Interviewer: What chemical problem does this site pose for a binder?

Designer: It mixes charge with grease. The target, the stress-response A/B barrel domain-containing protein from Umbelopsis, offers a helical patch rich in acids, with lysines at its edges, next to a hydrophobic stretch containing a proline. A loop adds a second proline and a histidine. A binder has to pair charges in one place and bury nonpolar surface close by.

Interviewer: What are the starting sequences?

Designer: The target comes first, then the 88-residue helical minibinder that serves as the first baseline.

Target: MTVVHVVLVKFKAEVGEAMKQELCNKVVSLKDVIPGIIKASAGKNFSDRSKGFEWGWVFEHTSKKDLDDYAVHPAHQEFVKLLGNYRTDILAFDYEI

Starting binder: MSAEERREYLRQMMKKFFEMQQQIEEQGSDEEQRREMREHIRELRRLLRAYMESPSEEVRRMARSWYKGFESLAEEMERLLEELEQQQ

Predicted complex (target, then binder):
């Protein structure tokens, strides 16, 4: 079954919009190097109902096993380490379709 | 081992590598921790190389996808471990 992986983030106050966009571009680019990603998108929140979460991304993975592989993939982990320098909060939400 | 068992084992080995990397980089290390990381890197290299030749296409694809990225990180960690050892 296809898995949808949703991530929302809050950034440190000093982080500029260009860096936020760059981080989103980097996470989406993982689709090009990590197997089992069907779709990837990222963007800035425009609604006022997001409890302060500013940006997010949505990935579709071919299976739960492919999501598990993604989680520990070196390219993803390098991104996680980089993101950790800029974010203050992160929320992940996963479901099958 | 089944293909799924091989994938899970490789995931756990990678997870442990990143946990130890974070510990060493953020909180420092003693001689035992540095030795443990070197051994883990050696074993994970061996495992990835072996799995790149697995009869399972799914295991081969996973290992090949990981290998280059892991090798880069392993080399950086080994350099850091050497630098830390020389500071003692």
């Amino acid at each position: 079954m296809t898995v949808v992986h949703v991530v929302l983030v809050k950034f440190k106050a000093e982080v500029g919009e260009a860096m936020k966009q760059e981080l989103c571009n980097k996470v989406v680019s993982l689709k090009d190097v990590i197997p089992g990603i069907i779709k990837a998108s990222a963007g800035k929140n425009f609604s006022d109902r997001s409890k302060g979460f500013e940006w997010g991304w949505v990935f579709e993975h071919t299976s739960k096993k492919d999501l598990d592989d993604y989680a520990v993939h070196p390219a993803h982990q390098e991104f996680v380490k980089l993101l950790g320098n800029y974010r203050t909060d992160i929320l992940a939400f996963d479901y099958e379709i | 081992m089944s293909a799924e068992e091989r994938r899970e084992y490789l995931r756990q080995m990678m997870k442990k590598f990143f946990e130890m990397q974070q510990q060493i980089e953020e909180q420092g290390s003693d001689e035992e921790q540095r030795r443990e990381m070197r051994e883990h890197i050696r074993e994970l290299r061996r495992l990835l190389r072996a799995y790149m030749e697995s009869p399972s296409e799914e295991v081969r694809r996973m290992a090949r996808s990981w290998y280059k990225g892991f090798e880069s990180l392993a080399e950086e960690m080994e350099r850091l471990l050497e630098e830390l050892e020389q500071q003692q």

Interviewer: How does that binder sit, and how far can we trust the picture?

Designer: Its helices 1 and 3 face the target. In helix 1, E4 pairs with the target's K65, R7 with D66 and D69, R11 with D69, and E25 with K81, while M14 lies against V72 and P74. In helix 3, S65 and W66 meet the loop around P35 and H73. The structures and the binding effects alike are a model's reasonable guesses, not laboratory measurements, and whether any of these designs really binds is unknown.

Interviewer: If we make S65L, putting a larger, greasy side chain in helix 3, do we lose affinity?

Designer: Yes, predicted affinity falls by a large margin, so the baseline stands. The binder's S65 rests against the target's P35 and hydrogen-bonds to H73 through both its backbone and its side chain. With L65 the model can't place the complex reliably, so no new contacts can be read. Leucine's side chain can't hydrogen-bond, and its extra bulk may not fit here.

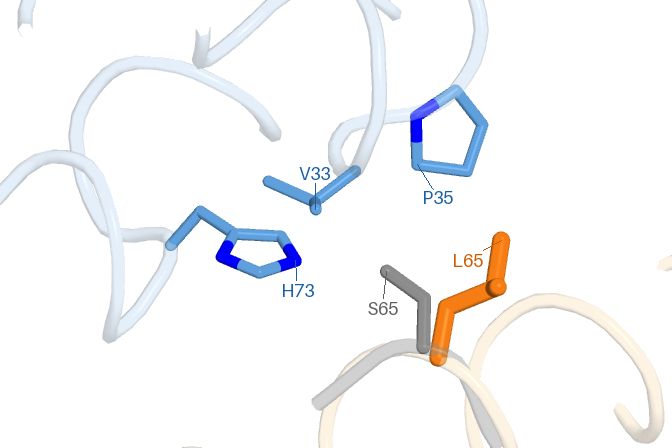
Binder S65L, with the old side chain gray, the new one orange and the target's V33, P35 and H73 blue; the variant is laid onto the earlier design's pose. Here and below, any dashes link polar atoms that lie close in one sampled model; the text goes by what most predictions agree on, which may be fewer bonds.

Interviewer: Assess whether S65M, a longer and more flexible side chain, damages binding to the target.

Designer: It does; predicted binding suffers, though less severely than a large drop. The baseline keeps S65. The same contacts with the target's P35 and H73 are at stake, and M65 gives no dependable placement to replace them. Flexibility doesn't seem to rescue a bulky, nonpolar side chain at this position.

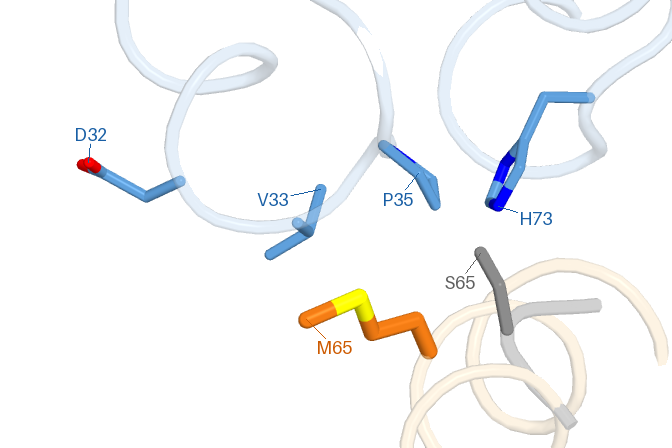
Binder S65M beside the target's D32, V33, P35 and H73.

Interviewer: Is there any binding benefit from F70N, a polar residue for an aromatic one in helix 3?

Designer: None. It's a large predicted liability, and F70 stays. In the baseline F70 only grazes the target's P74, so the lost contact looks too small to explain the size of the drop. The N70 complex isn't predicted with confidence either. Asparagine's polarity may be a poor match for the nonpolar surroundings.

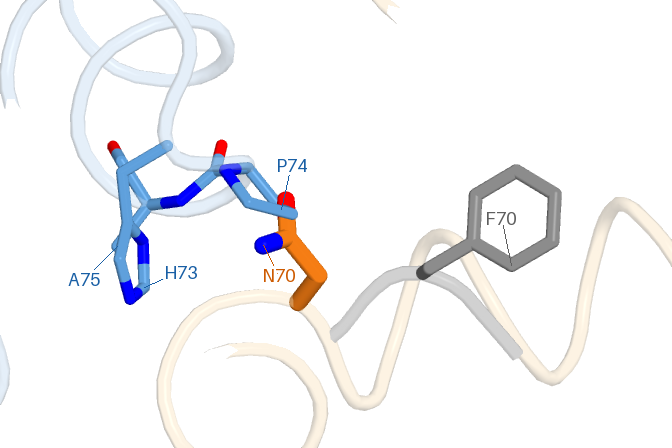
Binder F70N near the target's H73, P74 and A75, with the variant laid onto the earlier design's pose.

Interviewer: If we make E4Y, trading an acid in helix 1 for an aromatic ring, do we lose affinity?

Designer: Yes, affinity is predicted to fall, and the baseline keeps E4. That glutamate lies along the target's K65 and forms a salt bridge with it. Tyrosine is normally neutral, so it can't replace that charge pair, which probably contributes to the loss. The model is unsure how the Y4 variant docks, so nothing shows the ring making up for it.

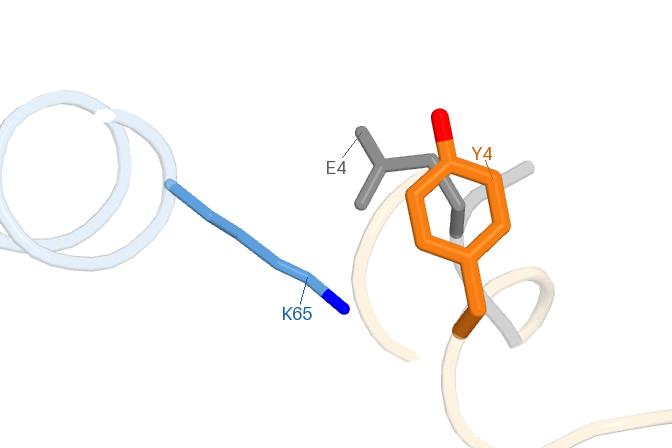
Binder E4Y beside the target's K65.

Interviewer: Assess whether S65W, the largest side chain available, damages binding.

Designer: It does; predicted binding suffers badly, and S65 remains in the baseline. Serine's contact with the target's P35 and its hydrogen bonds to H73 have no trustworthy replacement, because the W65 complex has no clear predicted arrangement. Leucine, methionine and tryptophan are all much larger than serine, so crowding is a reasonable inference.

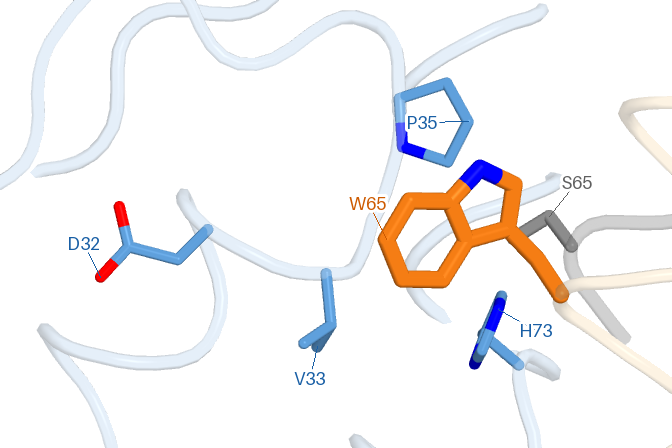
Binder S65W beside the target's D32, V33, P35 and H73.

Interviewer: Any binding benefit from R7N, a shorter, neutral residue in helix 1?

Designer: None. It's predicted to be a serious liability, so the baseline keeps R7. The arginine bridges two target acids, D66 and D69. Asparagine has no charge to offer them, which may be part of the problem, but this mutation also shortens the side chain, so it can't separate charge from size. The N7 binding arrangement is itself uncertain.

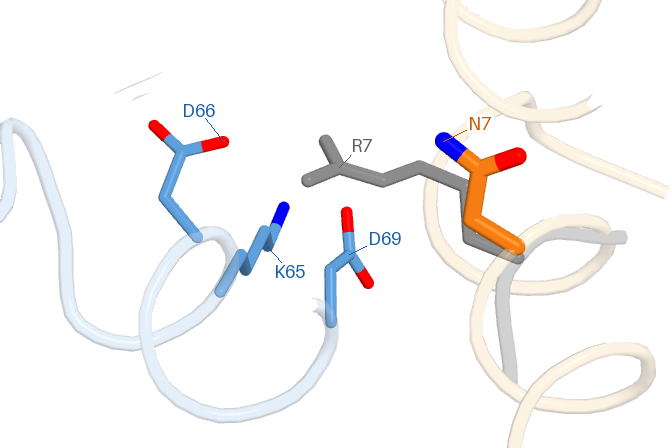
Binder R7N near the target's K65, D66 and D69, with the variant laid onto the earlier design's pose.

Interviewer: If we make R61V, giving up a positive charge in helix 3, do we lose affinity?

Designer: No, predicted affinity is kept, about level with the baseline, which still carries R61. The arginine only brushes the target's P35, whereas V61 settles against it. Valine's nonpolar surface suits a proline, but the closer contact brings no clear predicted gain.

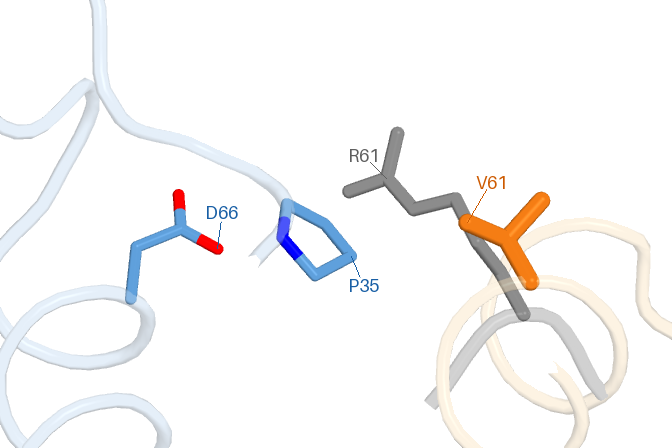
Binder R61V beside the target's P35 and D66.

Interviewer: Assess whether F70L, which stays nonpolar but loses the ring, damages binding.

Designer: It doesn't; predicted binding is stable, and the baseline stays with F70. L70 touches the target's P74 as lightly as phenylalanine does. Elsewhere, the binder's K15 gains a contact with V72, without a visible payoff. Set beside F70N, this suggests that position 70 needs a nonpolar side chain more than an aromatic one.

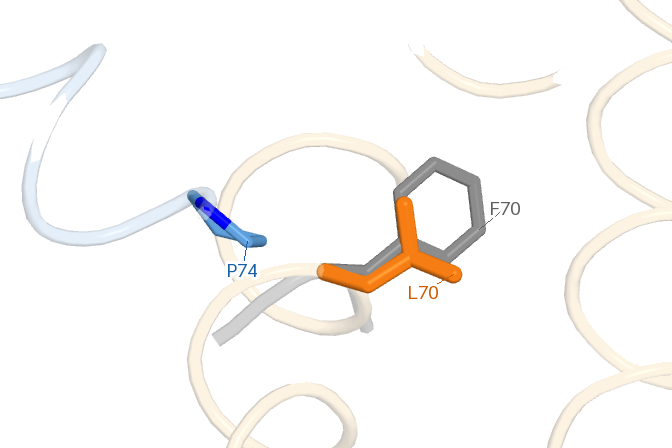
Binder F70L beside the target's P74.

Interviewer: Any binding benefit from W66Y, a smaller aromatic ring with a hydroxyl, in helix 3?

Designer: Yes, a large predicted benefit, and Y66 enters the baseline. W66 lies against the target's V72, H73 and P74; Y66 keeps H73 and P74 but gives up V72. The binder's R11 also ends up near K65, a like charge that shouldn't help. The listed contacts therefore don't explain the gain. One possibility is that tryptophan is simply too big here.

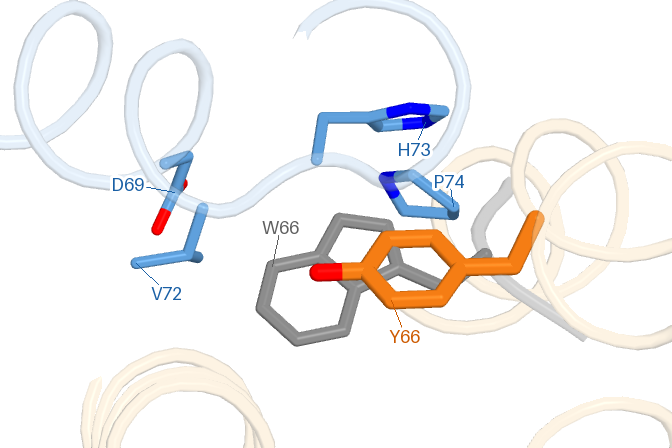
Binder W66Y beside the target's D69, V72, H73 and P74.

Interviewer: If we now make Y66V, removing the ring altogether, do we lose affinity?

Designer: No, affinity is predicted to hold at about the same level, and the baseline keeps Y66. V66 still covers the target's H73 and P74, and the binder's F18 picks up a contact with P74. An aromatic ring therefore doesn't look essential at position 66. A smaller nonpolar side chain seems able to do the job, which fits the idea that tryptophan was oversized.

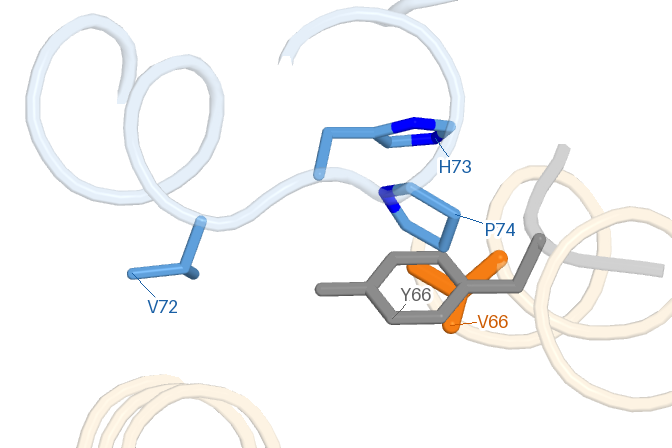
Binder Y66V beside the target's V72, H73 and P74.

Interviewer: Assess whether M14L, one greasy side chain for another in helix 1, damages binding.

Designer: It does; predicted binding suffers heavily, and M14 stays in the baseline. Methionine touches both V72 and P74 of the target, while L14 keeps only V72. Contacts also disappear between the binder's R61 and P35, and between its M62 and D69. Leucine is just as nonpolar, so its different shape may matter, but the contacts don't show what starts the wider loss.

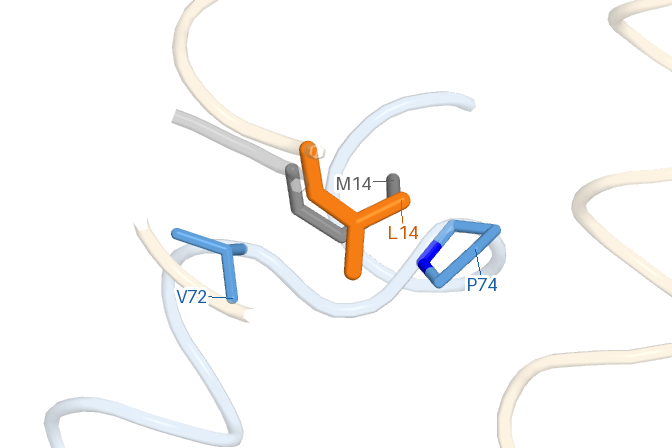
Binder M14L beside the target's V72 and P74.

Interviewer: Any binding benefit from R7G, which removes the side chain in helix 1 entirely?

Designer: None. It's a large predicted liability, so R7 stays. G7 has no lasting contact with the target, and the salt bridges to D66 and D69 are gone. Nearby, the binder's E4 loses its salt bridge to K65, R11 its contact with D68, and M14 its contact with V72. Losing the side chain probably weakens this end of the interface, beyond position 7 alone.

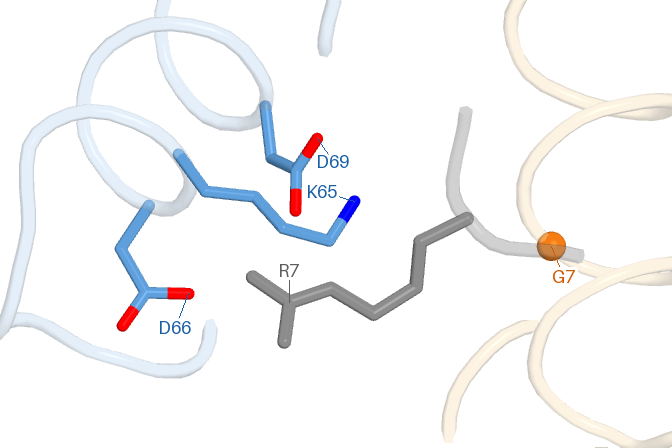
Binder R7G near the target's K65, D66 and D69.

Interviewer: If we make R7L, which restores bulk but not charge, do we lose affinity?

Designer: No, predicted affinity is roughly kept, though the baseline still carries R7. L7 merely grazes the target's D69 and forms no salt bridge. That complicates the charge story: losing the pairs with D66 and D69 can't by itself account for the drops with asparagine and glycine. A sizeable nonpolar side chain may compensate in some way the contacts don't reveal.

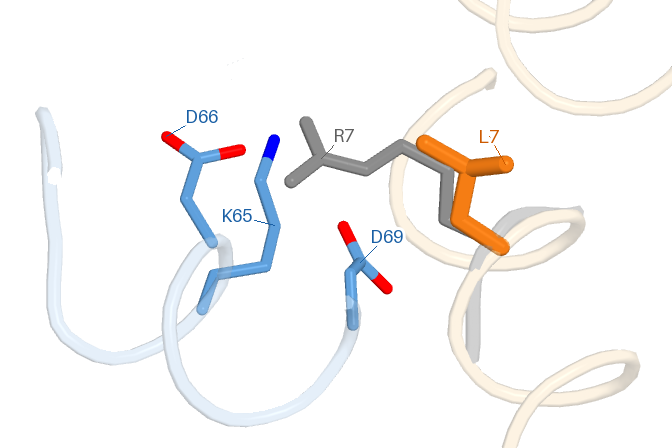
Binder R7L near the target's K65, D66 and D69.

Interviewer: Assess whether Y66K, a flexible positive charge in helix 3, damages binding.

Designer: It does; predicted binding suffers greatly, and Y66 remains. Tyrosine covers the target's H73 and P74, but the model finds no convincing placement for the K66 variant. Lysine's charge is probably costly to bury against a largely nonpolar patch, where tyrosine and valine are both accepted.

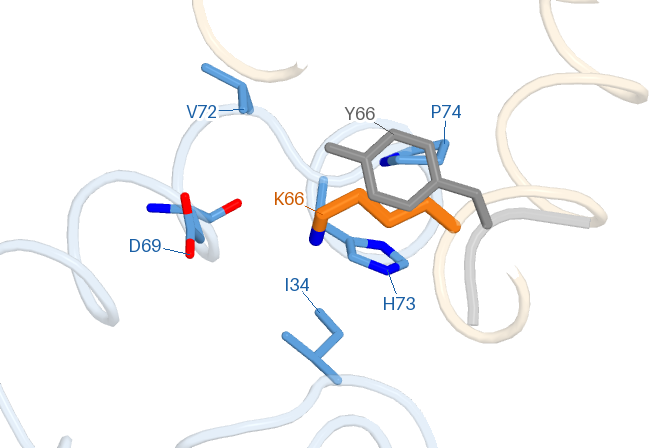
Binder Y66K near the target's I34, D69, V72, H73 and P74, with the variant laid onto the earlier design's pose.

Interviewer: Any binding benefit from R7K, which keeps the positive charge in helix 1?

Designer: None. It's a predicted liability, and the baseline keeps R7. Despite its charge, K7 holds no stable contact with the target's D66 or D69. The binder's F18 gains P74, but R11 loses D68, R61 loses P35 and M62 loses D69. Positive charge alone evidently isn't enough in this prediction, and why lysine fares worse than leucine remains unexplained.

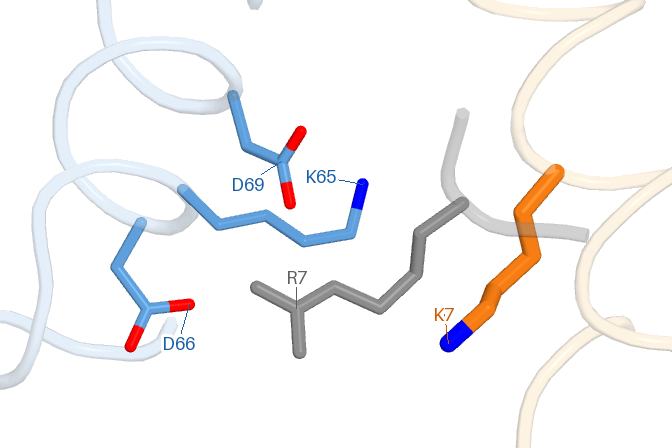
Binder R7K near the target's K65, D66 and D69.

Interviewer: If we make S72R, adding a long, charged side chain to helix 3, do we lose affinity?

Designer: No, we gain it, according to the prediction, and R72 joins Y66 in the baseline. S72 barely meets the target's E78, while R72 forms a salt bridge with it. The opposite charges offer a simple likely reason. The binder's R11 also no longer sits close to K65, which removes an unfavorable pairing of like charges.

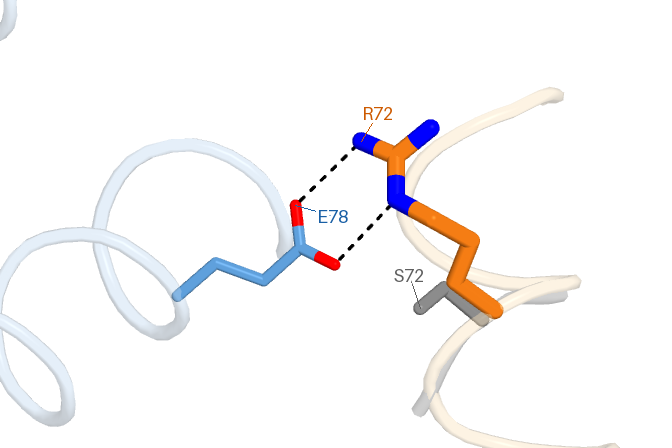
Binder S72R beside the target's E78.

Interviewer: Assess whether G69P, a rigid residue in helix 3, damages binding.

Designer: It doesn't; binding is predicted to improve, and P69 is carried forward with Y66 and R72. G69 makes only marginal contact with the target's P74 and E78, whereas P69 lies against P74 and A75. The added nonpolar surface probably helps. Proline often disrupts helices, so this gain shouldn't be assumed to transfer to other positions.

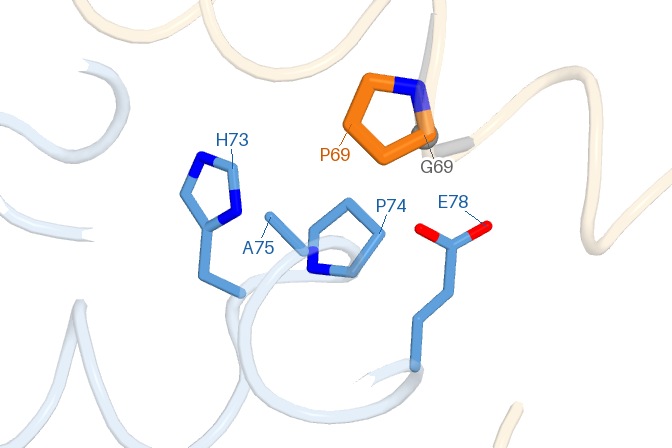
Binder G69P beside the target's H73, P74, A75 and E78.

Interviewer: Any binding benefit from S65Y, a large side chain that does carry a hydroxyl?

Designer: None. It's a severe predicted liability, so S65 stays. Serine's contact with the target's P35 and its hydrogen bond to H73 both vanish, and Y65 leans on V33 instead. The binder's E4, K15 and R61 also lose contacts, with K65, V72 and P35 respectively. A hydroxyl doesn't rescue the larger residue, which again points to bulk as the likely problem.

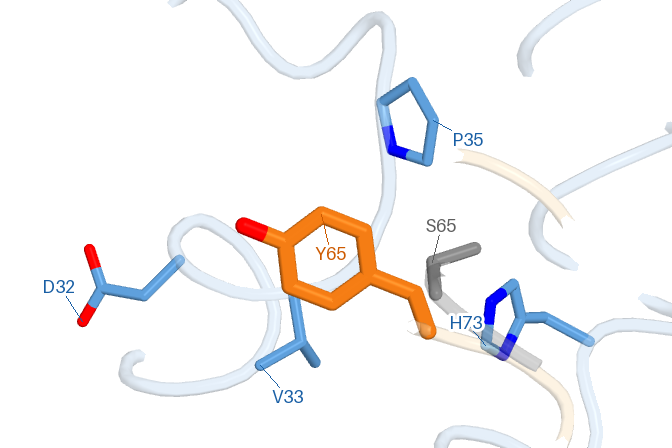
Binder S65Y beside the target's D32, V33, P35 and H73.

Interviewer: Which design is the overall best?

Designer: The baseline carrying W66Y + S72R + G69P, which is predicted to bind far better than the starting design.

Final binder: MSAEERREYLRQMMKKFFEMQQQIEEQGSDEEQRREMREHIRELRRLLRAYMESPSEEVRRMARSYYKPFERLAEEMERLLEELEQQQ

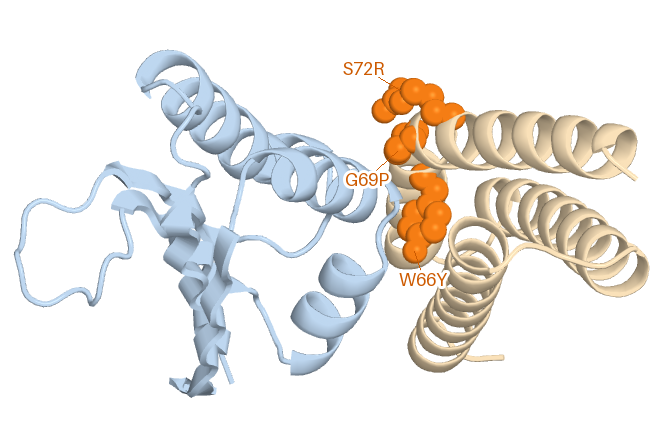
The whole final complex, with the target pale blue, the binder pale orange and the side chains that differ from the start shown as orange spheres.

Interviewer: So what does this target want from a binder?

Designer: The predictions favor a charged rim around a compact nonpolar center. On the rim, the binder's E4 answers the target's K65, and tyrosine is a poor substitute. R72 answers E78. R7 pairs with D66 and D69, but leucine does about as well there, while asparagine, glycine and lysine do worse, so charge isn't the whole story.

In the center, the target's V72, P74 and A75 want nonpolar cover. Position 14 favors methionine over leucine. Position 66 favors tyrosine or valine; tryptophan scores below tyrosine, and lysine is best avoided. Position 70 accepts phenylalanine or leucine but not asparagine, and proline at 69 adds useful surface.

Beside P35 and H73, position 65 should stay a small serine, since leucine, methionine, tryptophan and tyrosine all weaken predicted binding. Position 61 is more forgiving, with arginine and valine about equal. The main things to avoid are bulk at 65, and polar or charged side chains where the nonpolar center needs cover.